# Mutating a minibinder against an MmcQ/YjbR family protein

The binder covers an arginine-rich surface of the MmcQ/YjbR family DNA-binding protein from Humibacillus sp. DSM 29435. Strands, loops and helices all contribute, with a phenylalanine, a methionine and a histidine lying among the charges.

Target sequence: MKLDQVTEHLSALEGVHQREQGGLLRWTVRGRLVARQLDDDALVIRSGFTEREALIAEHPETFTVAPRFEAHMMVVVELGSASSAAVRGALDAAWSLQTQGRA

Starting minibinder, 86 residues: MSIEEIVRLLKRRLDRFVDEEVEILKKAGLVDKDLAEELIYNHLMAEIKKELGEVSPQDLEKIHLALQDYIFRKVEEMVRRVKAAQ

Structure prediction before any mutation:
């Protein structure tokens, strides 16, 4: 999957704002992180701890947990090997997680 | 201990952590929101383990979500205070 596809998907989600920090992209909704770049080839996506385990089990080629993120609600994506459908699903879930209690 | 009591305790622990960490980061001269967030969440997990031991993924998620807006404000505060000293 390519970064342009990630950007396009996130821009279609209600209330998502894109920022750049230190040359890396970051996306938020209601001030809450949805996803950000780790480097040119990788993202982290906000993911609940239970969801993260399921994502890795279902799509181990797409999702991993780096030790630095074990304590965070994050899942790591390597874009070069990622399933586009799995990443889009995870981005939708991140948006849903971050808009809880919106009403 | 209720979720509300745990959240109140963790907010106090985060306040102390931010005050201490700002002093360390002023000496290093480098901070951004991603680093600040990483430091705060790592500290949060350590405090949760200390106070509650092992916590189910569901309960851990509830605690993280309940603190998320507070943490966002503390991340901004940490960055602001470190940069003001530059």
């Amino acid at each position: 999957m390519k970064l342009d596809q990630v950007t396009e998907h996130l821009s279609a989600l209600e209330g998502v704002h894109q920022r750049e920090q230190g040359g890396l992209l970051r996306w938020t909704v209601r001030g809450r992180l949805v996803a950000r770049q780790l480097d040119d080839d990788a993202l982290v996506i906000r993911s609940g701890f239970t969801e993260r385990e399921a994502l890795i089990a279902e799509h181990p080629e797409t999702f991993t947990v780096a030790p630095r993120f074990e304590a965070h609600m994050m899942v790591v994506v390597e874009l070069g090997s990622a399933s586009s459908a799995a990443v889009r699903g995870a981005l939708d879930a991140a948006w849903s997680l971050q808009t809880q209690g919106r009403a | 201990m209720s979720i509300e009591e745990i959240v109140r305790l963790l907010k106090r622990r985060l306040d102390r952590f931010v005050d201490e960490e700002v002093e360390i980061l002023k000496k290093a001269g480098l901070v951004d929101k991603d680093l600040a967030e990483e430091l705060i969440y790592n500290h949060l997990m350590a405090e949760i383990k200390k106070e509650l031991g092992e916590v189910s993924p569901q309960d851990l998620e509830k605690i993280h979500l309940a603190l998320q807006d507070y943490i966002f404000r503390k991340v901004e505060e940490m960055v602001r205070r470190v940069k003001a000293a530059q």

The binder meets this surface mainly through its second and third helices. Nothing here has been assayed: all structures and effects on binding are computed. Each mutant is built on the current lead, the best design so far, and compared with it.

1. Leu60Ala/Glu61Asp alters helix 3, where Leu60 rests on target Phe49 and Glu61 only grazes the surface nearby. Once these mutations are in the sequence, predicted affinity is higher, and the mutant becomes the current lead. Ala60 still touches Phe49, now joined by binder Met45 and Pro57. Asp61 hydrogen-bonds to the backbone of target Phe49 and Thr50 and to the Thr50 side chain. Anchoring a carboxylate at the start of a target helix probably helps, though neither mutation is tested alone.

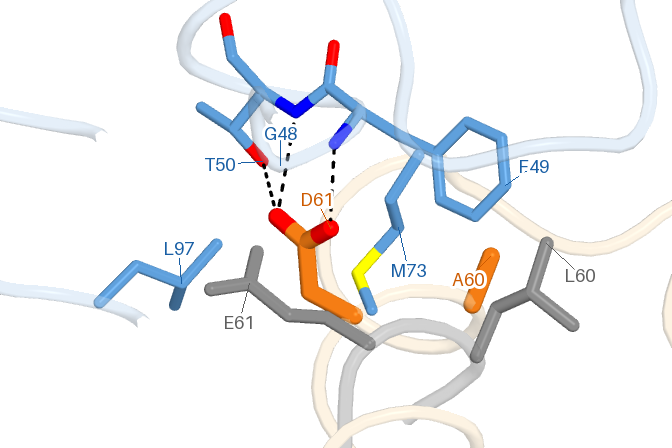
Leu60Ala/Glu61Asp, with old side chains in gray, new ones in orange, and target Gly48, Phe49, Thr50, Met73 and Leu97 in blue. In every panel, a dashed line is a polar contact in that particular model; some don't hold up in repeat predictions, and the text doesn't count them.

2. Glu38Arg/Gln58Glu replaces a helix 2 glutamate that pairs with target Arg36 and Arg68, and a helix 3 glutamine that brushes target Thr50. Swapping these in is expected to leave a weaker binder. Glu58 stays peripheral, while Arg38 sits close to Arg68, suggesting charge repulsion. Binder Asp34 also loses its salt bridge to target Arg26.

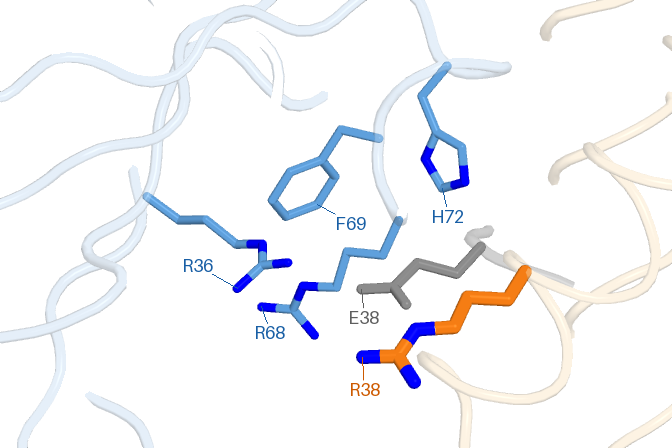
Glu38Arg with target Arg36, Arg68, Phe69 and His72.

3. Asp34Asn/Asp69Ala neutralizes two acids: Asp34 in helix 2 pairs with target Arg26 and Arg36, and Asp69 in helix 3 with target Arg32 and Arg102. Introduced together, they impair modelled binding. Asn34 hydrogen-bonds to Arg26, and Ala69 hardly reaches Arg32. The lost salt bridges are the likely cost.

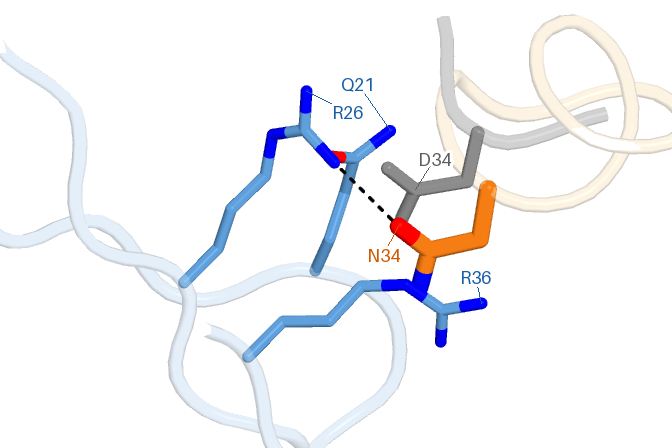
Asp34Asn with target Gln21, Arg26 and Arg36.

4. Val31Ile/Arg73Asp changes a loop residue and a helix 3 residue, neither in steady contact with the target. The pair is predicted to make the design bind better, and is carried forward. Neither new residue makes a steady contact, so contacts do not explain the gain. A more negative binder may simply suit this positive surface.

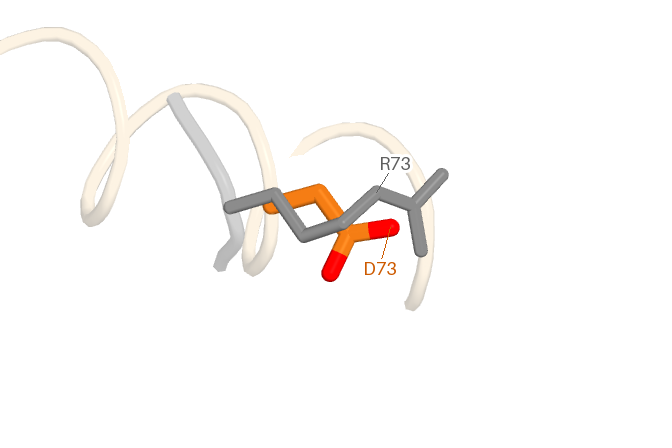
Arg73Asp, with no target residue near enough to draw.

5. Asp61Asn/Leu65Ile changes the hydrogen-bonding aspartate and a helix 3 leucine that skims target Met73 and Leu97. If this goes ahead, the current lead is predicted to remain by far the better binder. Ile65 sits more snugly on both residues, but Asn61 keeps only the hydrogen bond to the target Phe49 backbone. An amide probably substitutes poorly for a carboxylate that accepts several bonds.

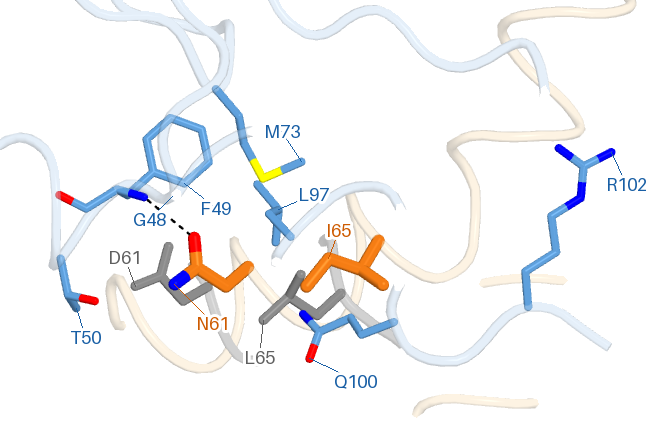
Asp61Asn/Leu65Ile with target Gly48, Phe49, Thr50, Met73, Leu97, Gln100 and Arg102.

6. Glu38Met/Phe72Met replaces the acid paired with target Arg68 and a helix 3 ring lying on target Gly31 and Arg32. This mutant is predicted to bind less strongly. Met38 makes only a glancing contact, and Met72 no steady one. Either the lost salt bridge or the lost flat ring could be responsible.

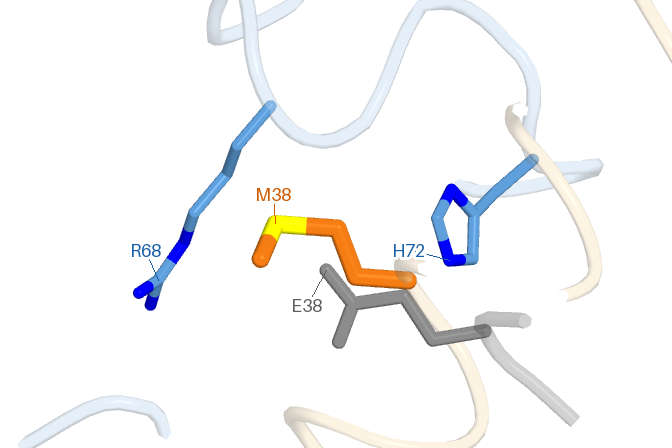
Glu38Met with target Arg68 and His72.

7. Pro57His/Phe72Ser changes the same ring and a helix 3 proline that touches target Phe49 and Glu53. With both in the sequence, computed affinity is lower. His57 adds a hydrogen bond to Glu53, but Ser72 has no lasting contact, and binder Met45 leaves Phe49. The lost packing plausibly outweighs the new bond.

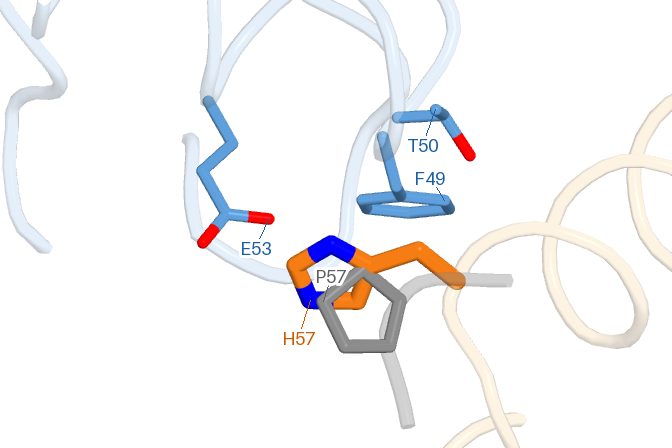
Pro57His with target Phe49, Thr50 and Glu53.

8. Tyr41Met/Ala60Leu replaces a helix 2 tyrosine lying on target His72 and restores leucine where alanine meets target Phe49. The swap is expected to leave about as good a binder, and the current lead stays. Both new residues keep the same partners, suggesting tolerant positions. This also hints that Asp61 matters more than Ala60 in mutant 1.

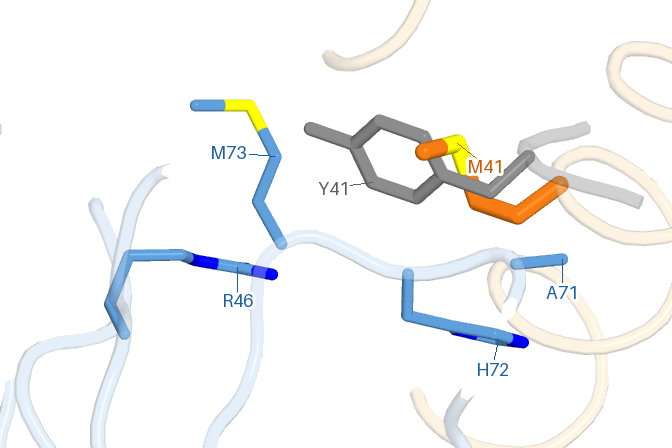
Tyr41Met with target Arg46, Ala71, His72 and Met73.

9. Pro57Ala/Gln68Lys changes the proline on target Phe49 and Glu53, and a helix 3 glutamine that lightly touches target Arg32, Met73, Leu97 and Gln98. In this binder, the pair improves predicted binding and joins the current lead. Ala57 keeps the Phe49 contact, Lys68 hydrogen-bonds to the target Gln100 backbone, and binder Asn42 settles against target His72. These gains may offset placing lysine near the positive Arg32.

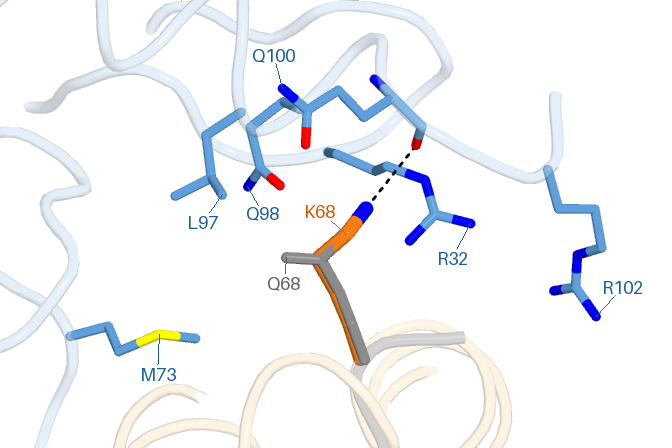
Gln68Lys with target Arg32, Met73, Leu97, Gln98, Gln100 and Arg102.

10. Lys33Asp/Met45Leu alters helix 2, where Lys33 grazes target Arg26 and Met45 spans target Phe49 and Ala71. The mutations make the design bind far worse in the prediction. Asp33 forms no salt bridge, Leu45 reaches only Ala71, and binder Asn42 loses target His72. Branched leucine may lack the reach needed here, though Asp33 could share the blame.

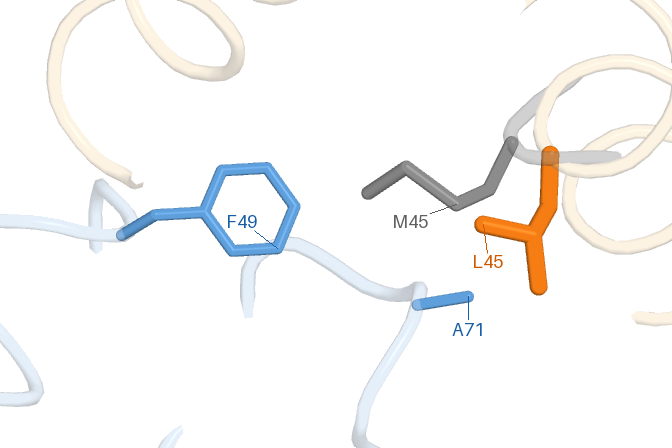
Met45Leu with target Phe49 and Ala71.

11. Asp61Glu/Phe72Asp lengthens the acid bonded to target Phe49 and Thr50 and replaces the ring on target Gly31 and Arg32. If both go ahead, the current lead is expected to be much the better binder. Glu61 keeps the hydrogen bonds, and Asp72 forms a salt bridge with Arg32. Suspicion therefore falls on the missing ring, although several contacts elsewhere also disappear.

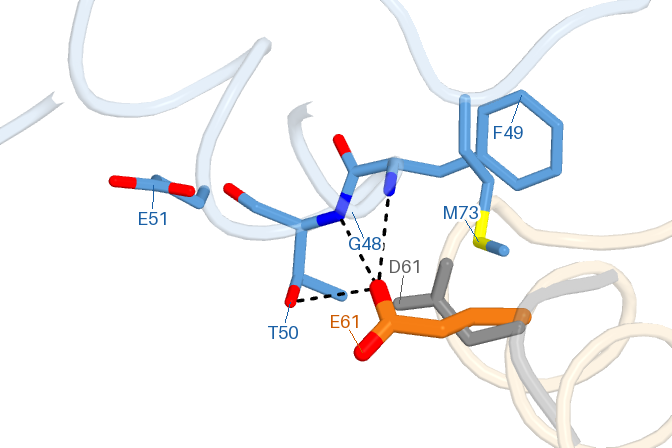
Asp61Glu with target Gly48, Phe49, Thr50, Glu51 and Met73.

12. Asp61Met/Phe72Asp makes the same ring replacement and puts methionine in place of the acid bonded to target Phe49 and Thr50. This mutant is computed to bind far less strongly than the current lead. Asp72 again pairs with target Arg32, while Met61 lies against target Gly48 and Phe49 without hydrogen bonds. Both the lost bonds and the lost ring may contribute.

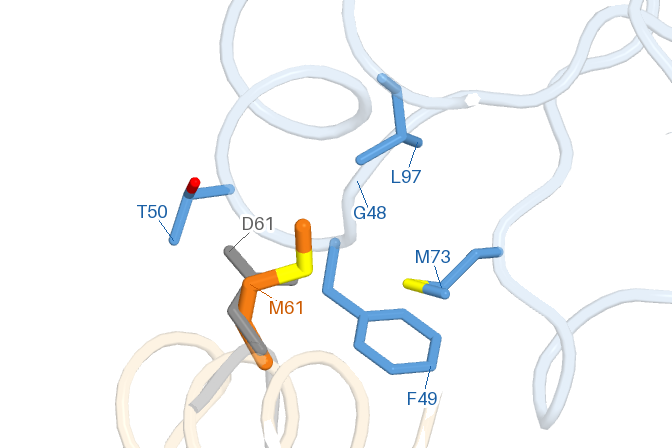
Asp61Met with target Gly48, Phe49, Thr50, Met73 and Leu97.

13. Asp61Tyr/His64Trp replaces that same aspartate and a histidine one turn along, which rests on target Phe49 and Met73. Once both are in place, predicted affinity is far lower. The binder cannot be placed reliably on the target, so there are no new contacts to interpret. Two larger rings may overcrowd this patch.

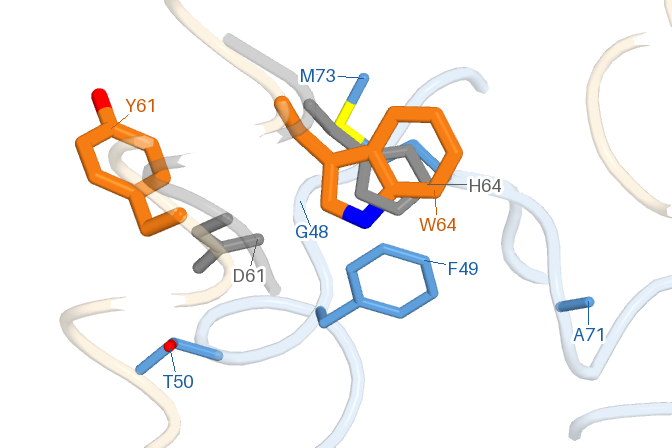
Asp61Tyr/His64Trp laid onto the current lead's pose, with target Gly48, Phe49, Thr50, Ala71 and Met73.

14. Glu37Tyr/Gln58Val changes a helix 2 acid paired with target Arg46 and the glutamine that brushes target Thr50. Swapping them in leaves a weaker binder, as modelled. Tyr37 scarcely meets Arg46 and Val58 remains marginal, making the lost salt bridge the likelier cause.

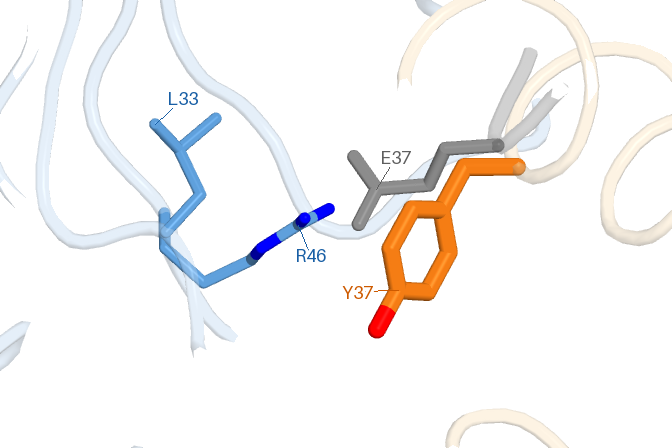
Glu37Tyr with target Leu33 and Arg46.

15. Glu38Phe/Met45Trp replaces the acid that contacts target Arg36, Arg68 and His72, and the methionine on target Phe49 and Ala71. Together they have little effect on predicted binding, so the current lead stays. Phe38 gives up the salt bridges but still touches His72, Trp45 keeps both partners, and binder Tyr41 gains target Met73. Aromatic packing may compensate for the lost charge pairing.

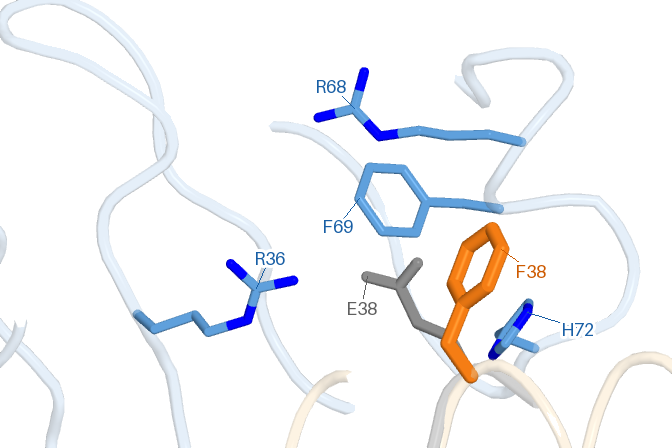
Glu38Phe with target Arg36, Arg68, Phe69 and His72.

16. Gln58His/Asp69Leu changes the glutamine beside target Thr50 and the aspartate that pairs with target Arg32 and touches target Arg102. The pair is predicted to make the design bind far worse. His58 stays peripheral, and Leu69 only skims Arg32. As in mutant 3, removing an acid from beside these arginines is the probable cost.

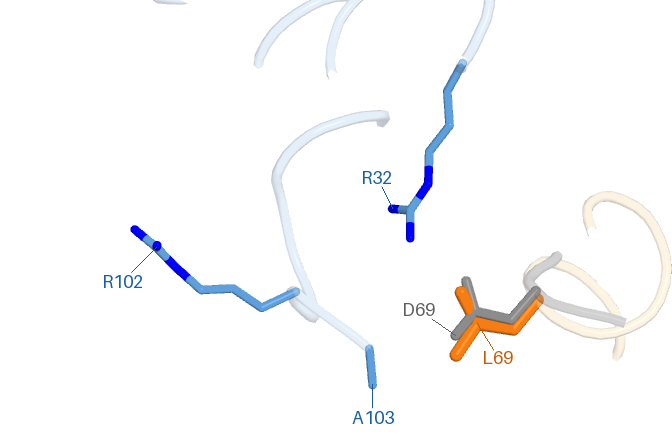
Asp69Leu with target Arg32, Arg102 and Ala103.

The best design combines mutants 1, 4 and 9, giving Val31Ile/Pro57Ala/Leu60Ala/Glu61Asp/Gln68Lys/Arg73Asp. It is predicted to bind far better than the start. In its confidently modelled interface, binder Asp73 forms a salt bridge with target Arg102, a contact absent when that mutation first appears.

Final sequence: MSIEEIVRLLKRRLDRFVDEEVEILKKAGLIDKDLAEELIYNHLMAEIKKELGEVSAQDADKIHLALKDYIFDKVEEMVRRVKAAQ

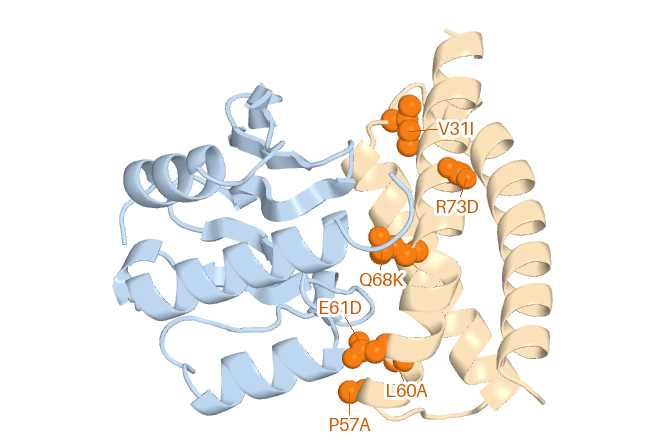
The final complex, with the target pale blue, the binder pale orange, and side chains that differ from the start as orange spheres.

Against this target, the predictions favor acids facing the arginines: binder Asp34 at target Arg26 and Arg36, Glu37 at target Arg46, Asp69 at target Arg32, and perhaps Asp73 at target Arg102. They also favor aspartate at binder position 61, hydrogen-bonded to target Phe49 and Thr50. For packing, they prefer phenylalanine at 72, against target Gly31 and Arg32, and a long or large nonpolar residue at 45 that spans target Phe49 and Ala71. Binder positions 41 and 60 look tolerant, Glu38 can become phenylalanine alongside Trp45, and Ala57 with Lys68 is favored as a pair.

The predictions argue against arginine at binder position 38, neutral replacements at 34, 37, 61 or 69, bulky rings at both 61 and 64, and giving up Phe72, even for a salt bridge. Because every mutant carries two mutations, these preferences for single positions remain inferences.